# Varying a nanobody against RNA 2',3'-cyclic phosphodiesterase

The target is RNA 2',3'-cyclic phosphodiesterase from Pseudomonadota.

Target sequence: MSSTAEAAEAGGGRRERLFFALWPEPAVQEALTRLGRRLVRKGGRRLPPEAVHLTLVFLGWVDPATRACLERGAGEVSVPPFELVIDRAGAFPRARVVWVGPGVTPQPLARLEAALREAAARCGLETDTRPFVPHVTLARKAAPVPGGPLPEPVRWPVADFALVRAHLRPGGAEYEVLRRWPLRA

Starting nanobody, numbered sequentially along the chain: EVQLVESGGGVVQPGRSLRLSCAASGFTLRSYRMHWVRQAPGKGLEWIGNIFGRGYTDYNPSLKSLVTISRDDSTNTLYLQMNSLRAEDTAIYYCARYAWYLKSGNIEDLDSWGKGTLVTVSS

Modelled complex:
């Protein structure tokens, strides 16, 4: 048996820090960051429009072969387009995050998350199977805000989902949308 | 309550190795992605790596050849092995628990942190 790590090198290559997400179009990005400005007036660090998103499945550091597997699995997802109504605010106090999200998770959103999580498992990735808590982070390092309904909900027509790469930086992550898949029945 | 206590830091000579420990209580390490992060003087946080599931590890590519993360489930203890230490490895080293509900993998998604242990690499 060869000790040749060249099999890993020949098929390996550089790992990427990846996740699946709903990535909003600019109008929705602006609406969400307006909420952030109203909810988090002082303190904390509000996220800019290009950083707001709803994560579906975190994948970790992924090699090219596993990425190819994930992309094939993503292409098999069968979930119709839907409207996501962002109508509640909340906080994760221990993580110092202020977020917004749907008060009721749309069934298509839950199906999308589950399908992608199962696809990741078939590609050999371990994912967390605890309950999905859909949310959009608006601010970090922030004091908690009272949870509750938003007076003016944000309506987000969801027609696709994305594979996104996180680029690590000293002040946080920068994101690169690598590929989108349309939602379809 | 969730607690993380790092230990094993101190002054070491360049080229030497050091193993840090992180004792966890209030939760089971195996059930969470656990991370090591460091902060050099005057610098931002730098992610080192994580361990999850049955022991799968991911590392910052720039540190991959220098570090190994391991876990002893019977003692609920996380370890960071560091080799060939250099002056630039001087930092406070933290273990931290990933907030599973945030799902972004950002180092800011860590909801429980230890107080850290200082490693000083100097001749």
């Amino acid at each position: 048996m060869s000790s040749t790590a060249e099999a890993a090198e020949a098929g390996g290559g550089r790992r990427e820090r990846l996740f699946f997400a709903l990535w909003p179009e600019p109008a929705v990005q602006e609406a969400l960051t307006r909420l952030g400005r109203r909810l988090v007036r002082k303190g904390g660090r509000r996220l800019p429009p290009e950083a707001v998103h709803l994560t579906l499945v975190f994948l970790g550091w992924v090699d090219p072969a596993t990425r190819a597997c994930l992309e094939r699995g993503a292409g098999e997802v069968s979930v119709p387009p839907f409207e996501l109504v962002i109508d509640r605010a909340g906080a994760f106090p221990r993580a110092r995050v202020v977020w917004v999200g749907p008060g009721v998770t749309p069934q298509p959103l839950a199906r999308l998350e589950a399908a992608l999580r199962e696809a990741a498992a078939r590609c050999g990735l371990e994912t967390d199977t605890r309950p999905f808590v859909p949310h959009v982070t608006l601010a970090r390092k922030a004091a908690p805000v009272p949870g509750g309904p938003l007076p003016e909900p944000v309506r987000w027509p969801v027609a696709d989902f994305a594979l996104v790469r996180a680029h690590l930086r000293p002040g946080g992550a920068e994101y690169e949308v690598l590929r989108r898949w349309p939602l379809r029945a | 309550e969730v607690q993380l206590v790092e230990s094993g830091g101190g002054v070491v000579q360049p080229g030497r190795s050091l193993r840090l420990s992180c004792a966890a209580s209030g939760f089971t390490l195996r059930s969470y992605r656990m991370h090591w992060v460091r902060q050099a003087p005057g610098k931002g946080l730098e992610w080192i790596g994580n361990i999850f599931g049955r022991g799968y590890t991911d590392y910052n590519p720039s540190l991959k050849s220098l570090v190994t993360i391991s876990r002893d489930d019977s003692t609920n203890t996380l370890y960071l092995q560091m080799n060939s230490l250099r002056a630039e490895d001087t930092a406070i080293y933290y273990c931290a628990r990933y907030a599973w509900y945030l799902k972004s993998g950002n180092i800011e998604d860590l909801d429980s942190w230890g107080k850290g242990t200082l490693v000083t690499v100097s001749s």

All structures and binding effects described here are computed predictions, not laboratory measurements.

## Trial 1: D111Y

The starting design is the first reference, and swapping D111 in its CDR3 loop for tyrosine is predicted to weaken binding. The swap trades a small acid for a bulky, neutral ring. Neither version can be placed reliably on the target, so contacts cannot explain the difference. D111 stays.

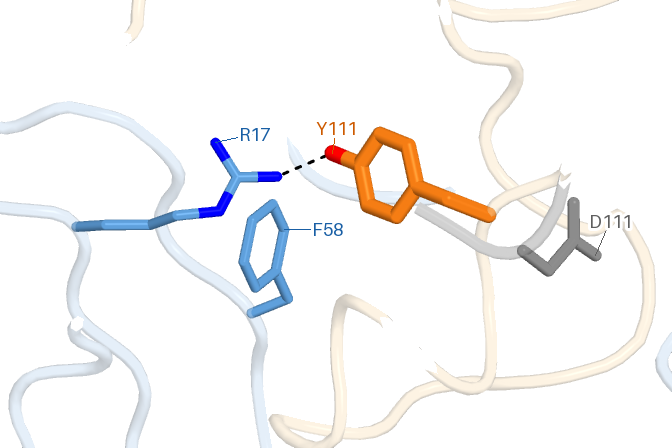
D111Y near target R17 and F58, with the old binder laid onto the new pose, the old side chain gray, the new one orange and target residues blue. Here and below, any dashes link polar atoms that lie close in one sampled model; the discussion ignores those that don't recur across predictions.

## Trial 2: Y56R and K103R

Together, Y56R in CDR2 and K103R in CDR3 are predicted to strengthen binding greatly, and this variant becomes the reference.

The previously uncertain binder now has a well-defined position. Its R103 forms a salt bridge with target E113, hydrogen bonds to the backbone of target L56, and rests against target T55 and F132. Binder R56 hydrogen bonds to the backbone of target W61, despite the like charge of target R15 nearby. Arginine's flat, charged tip offers several hydrogen bond donors, which may suit these backbone sites, but this trial cannot divide the credit.

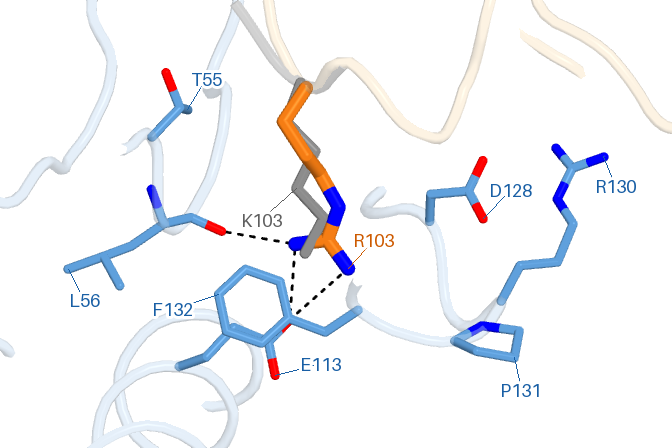
K103R among target T55, L56, E113 and F132.

## Trial 3: D109Q

Predicted binding is sharply reduced by D109Q in CDR3. In the reference, binder D109 forms a salt bridge with target R140. Glutamine is polar but uncharged, and the variant has no dependable placement, which suggests that the charge pair helps hold the loop on the target.

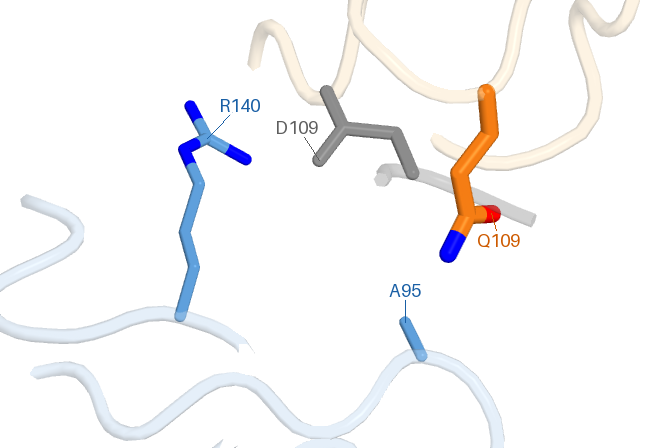
D109Q beside target A95 and R140.

## Trial 4: F52N and E108I

Combining F52N in CDR2 with E108I in CDR3 is expected to hurt badly. Binder F52 lies against target E126 in the reference, while binder E108 makes salt bridges with target R45, R140 and K141. With the ring and the charge both gone, the complex becomes uncertain. Either loss could be responsible, and neither swap is kept.

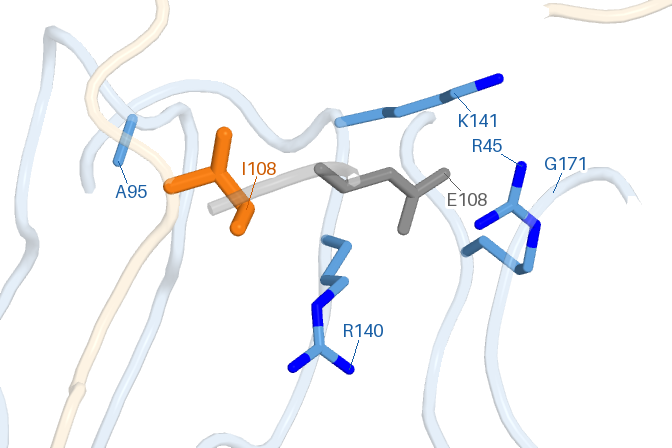
E108I near target R45, R140 and K141, with the variant laid onto the reference pose.

## Trial 5: E108Y

With E108Y alone, predicted binding is essentially unchanged. This CDR3 position gives up its salt bridges to target R45, R140 and K141, and the tyrosine leans on target G171. Binder I107 gains contact with target R17 and L168, while binder P61 loses touch with target W61.

New packing may offset the lost charge pairs, so an acid here appears replaceable. The reference keeps E108.

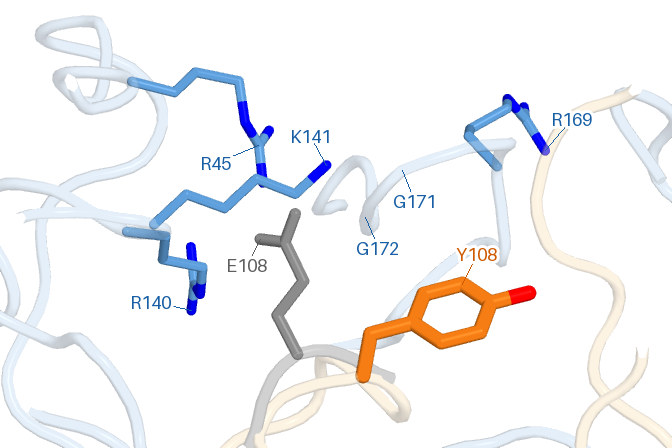
E108Y with target R45, R140, K141 and G171.

## Trial 6: R54L

The CDR2 swap R54L makes little difference to predicted binding and is not adopted. Both residues sit against target E126 and hydrogen bond to it through their own backbone. A backbone bond needs no particular side chain, which probably explains why the positive charge is dispensable.

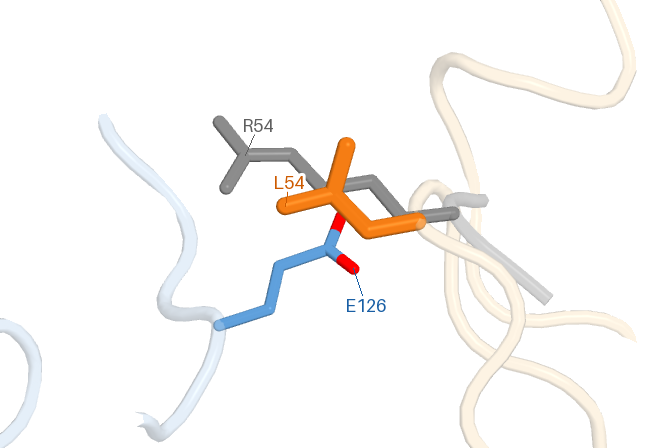
R54L next to target E126.

## Trial 7: A99M and N106D

The CDR3 pair A99M and N106D is superior by the score and becomes the reference.

Binder A99 only grazes target A95, and M99 finds no consistent partner. Binder N106 rests against target R140 and G172, whereas D106 adds a salt bridge to that arginine and contacts target A173, hydrogen bonding to its backbone. Binder W100 also gains contacts with target D128 and P131, although binder E108 loses its salt bridge to target R140. An acid beside an arginine is a plausible source of the gain, but the swaps are not separated here.

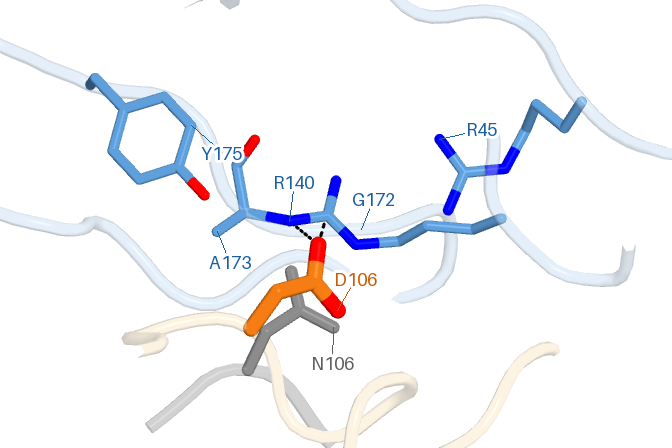
N106D near target R140, G172 and A173.

## Trial 8: R54S

Predicted binding holds about level with R54S in CDR2. Serine replaces arginine's packing against target E126 with a hydrogen bond, and binder R56 loses its bond to the backbone of target W61. Since leucine is tolerated too, this position seems to ask little of its side chain. R54 remains.

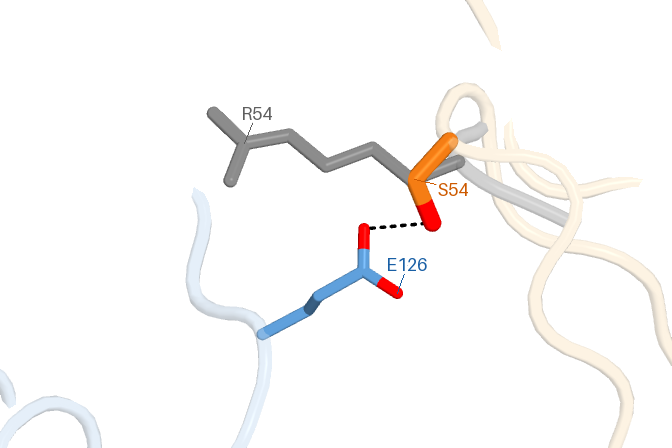
R54S beside target E126.

## Trial 9: R56Y and W100P

R56Y in CDR2 and W100P in CDR3 are together predicted to weaken binding severely. In the reference, binder R56 bonds to the backbone of target W61, while binder W100 lies against target D128 and R130 and bonds to the backbone of target P131.

The variant cannot be positioned with confidence. Proline removes a broad ring and restricts the loop's backbone, but losing the arginine could matter as much.

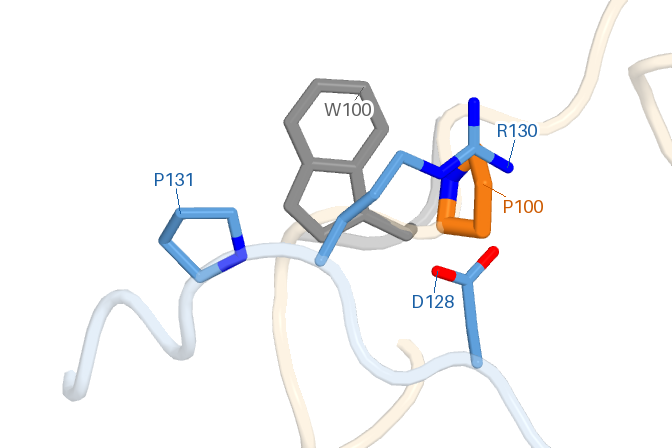
W100P near target D128, R130 and P131, with the variant laid onto the reference pose.

## Trial 10: D106P and S112N

A variant carrying D106P and S112N, both in CDR3, is far inferior by the score. Proline cannot reproduce the salt bridge from binder D106 to target R140, and asparagine may not fit the hydrogen bond that binder S112 makes with target R94. With no trustworthy structure for the new complex, both explanations remain open.

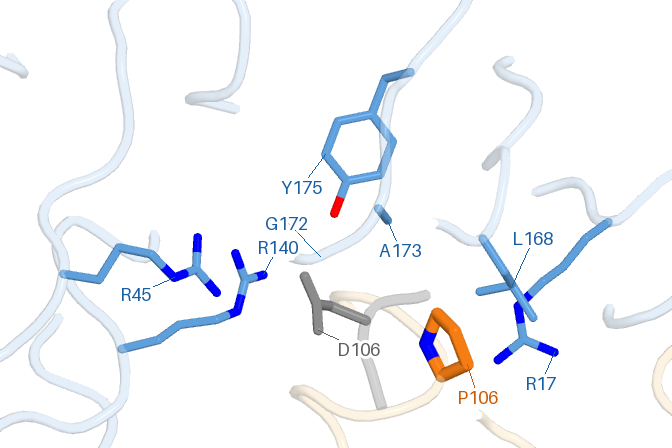
D106P near target R140, G172 and A173, with the variant laid onto the reference pose.

## Trial 11: L102N and D106K

Predicted binding falls steeply when CDR3 takes L102N and D106K. In the reference, binder L102 nestles against target F92, and its backbone bonds to target H135. Asparagine is a more polar partner for that phenylalanine, while lysine at binder position 106 puts a positive charge where an acid pairs with target R140. Either mismatch might explain why the binder no longer settles into a clear position.

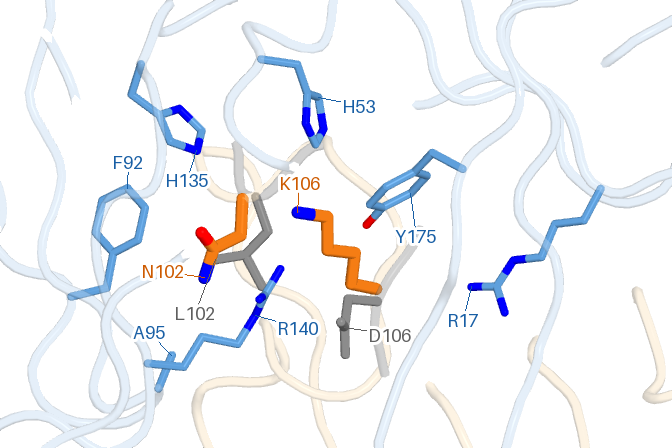
L102N and D106K with target F92, H135 and R140.

## Trial 12: Y98Q

Y98Q in CDR3 is expected to help a great deal, and it joins the reference. The position itself hardly meets the target: tyrosine brushes target F58, and glutamine brushes target R130.

The larger changes lie elsewhere. Binder R33 gains a salt bridge with target D128, binder F52 reaches target T127, and the backbone of binder G55 bonds to target E126. Some contacts disappear, including the bond from binder R56 to target W61. Removing a bulky ring may let the neighboring loops fit the target's acidic E126 to D128 stretch more closely.

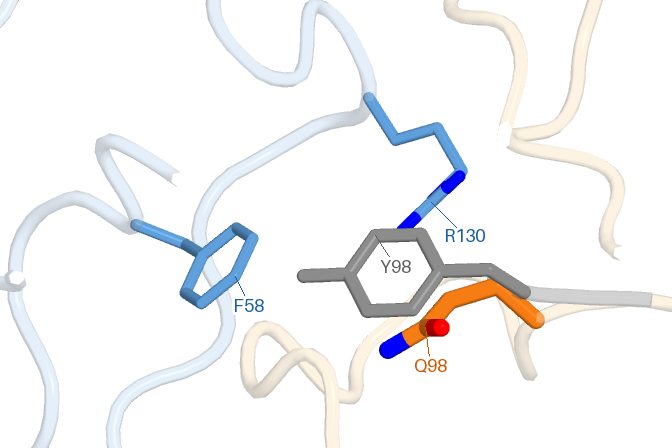
Y98Q with target F58 and R130.

## Trial 13: Y59V

Swapping Y59 in CDR2 for valine is predicted to weaken binding. The tyrosine only skims target W61, and valine has no lasting contact. Although a few contacts appear elsewhere, binder R33 loses its salt bridge to target D128, and binder G53 and G55 lose their backbone bonds to target E126. Y59 may therefore act indirectly by supporting the shape of CDR2, and it is retained.

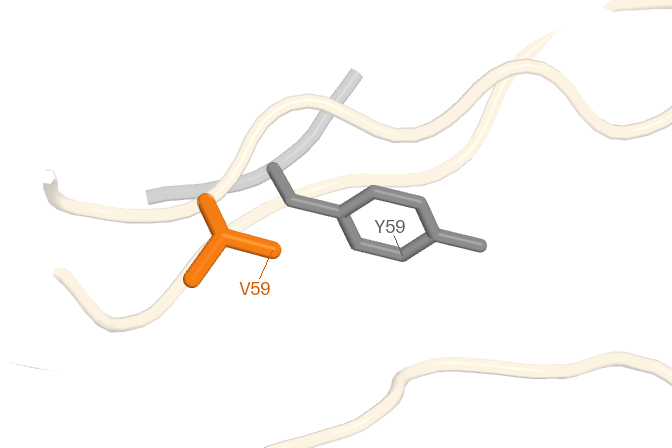
Y59V, with no target residue close enough to draw.

## Trial 14: R56Y

On its own, R56Y in CDR2 greatly reduces predicted binding. In the current reference, binder R56 hydrogen bonds to the backbones of target L59 and E126. Tyrosine still touches target E126 but makes neither bond, and the salt bridge from binder R33 to target D128 also goes.

This isolates one of the swaps from trial 2 and shows that R56 matters in this reference, probably because it ties two target segments together.

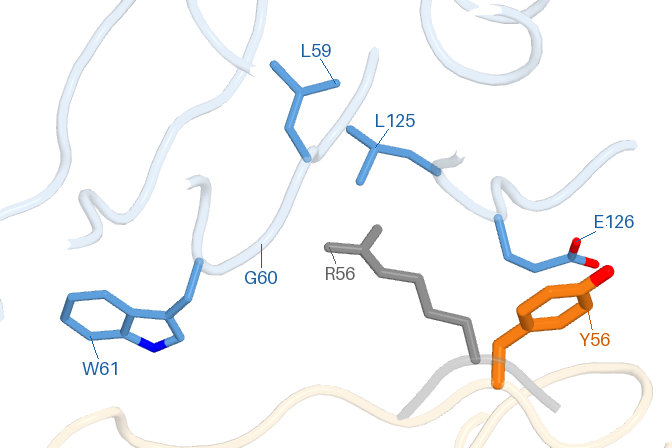
R56Y among target L59, W61, L125 and E126.

## Trial 15: F52Y

F52Y in CDR2 is expected neither to help nor to hurt appreciably. Both rings lie against target E126 and T127, though tyrosine lacks phenylalanine's contact with target D128. The shared aromatic surface seems sufficient, with no evident benefit from the hydroxyl. The reference keeps F52.

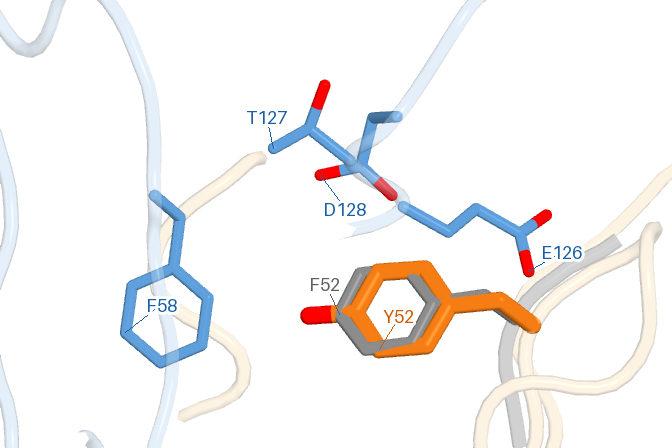
F52Y alongside target E126, T127 and D128.

## Trial 16: G53K and G55Y

The CDR2 swaps G53K and G55Y leave the design far inferior by the score. Both glycines bond to target E126 through their backbones. The new side chains touch that glutamate, but those bonds vanish, as does the one from binder R54. Glycine allows turns that other residues find difficult, so one or both swaps may distort the loop. Even a lysine placed beside the acid forms no salt bridge.

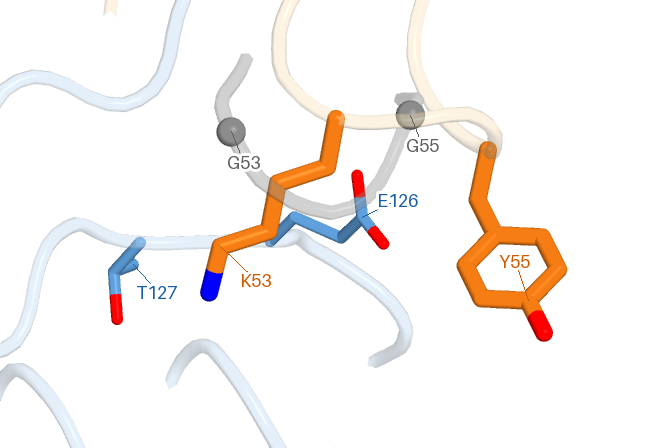
G53K and G55Y beside target E126 and T127.

## Trial 17: M99A

Predicted binding is improved by M99A, which restores the starting residue in CDR3 and is carried forward. In the reference, methionine rests against target R94, whereas alanine bonds through its backbone to target R130. Binder E108 gains a backbone bond to target R140, and binder W100 loses contact with target V133.

The smaller side chain may let the main chain approach more closely. The result also hints that N106D drives the gain in trial 7, although Y98Q has changed the surroundings since then.

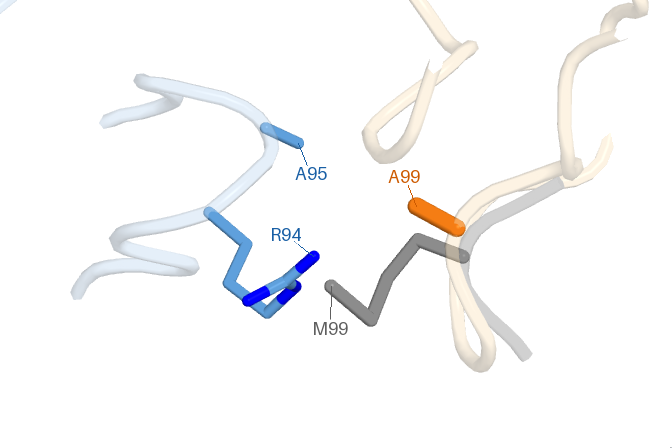
M99A near target R94 and A95.

## The resulting design

The best design overall comes from trial 17. It differs from the start by Y56R, Y98Q, K103R and N106D, is far superior by the score, and has a confidently predicted interface.

Final sequence: EVQLVESGGGVVQPGRSLRLSCAASGFTLRSYRMHWVRQAPGKGLEWIGNIFGRGRTDYNPSLKSLVTISRDDSTNTLYLQMNSLRAEDTAIYYCARQAWYLRSGDIEDLDSWGKGTLVTVSS

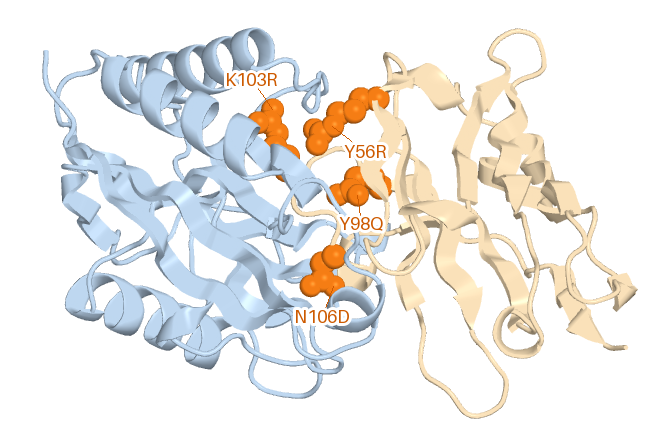
The whole final complex, with the target pale blue, the binder pale orange and side chains that differ from the start as orange spheres.

## What this target wants from a binder

The predictions favor arginines that reach the target's backbone. Binder R56, bonded to target L59 and E126, has the most direct support. Binder R103 bonds to target backbone and pairs with target E113, but is never tested alone.

Around target E126 to D128, the favored binder offers an aromatic ring at 52, glycines at 53 and 55, and a salt bridge from R33. Glutamine is preferred to tyrosine at binder position 98, alanine to methionine at 99, and tyrosine to valine at 59, apparently through their effects on loop fit.

Near target R140, the predictions favor acidic binder residues, most clearly D109. Binder D106 is supported only by paired swaps and is not among the final design's steady contacts. Binder W100, Y101 and L102 supply aromatic and nonpolar surface against target F92, P131, V133 and H135.

Binder positions 54 and 108 tolerate the single swaps tried. The predictions argue against tyrosine at 56 or 111 and against glutamine at 109. With the caution due to paired swaps, they also disfavor bulky replacements for the CDR2 glycines, proline at 100 or 106, asparagine at 52 or 102, and a positive charge at 106.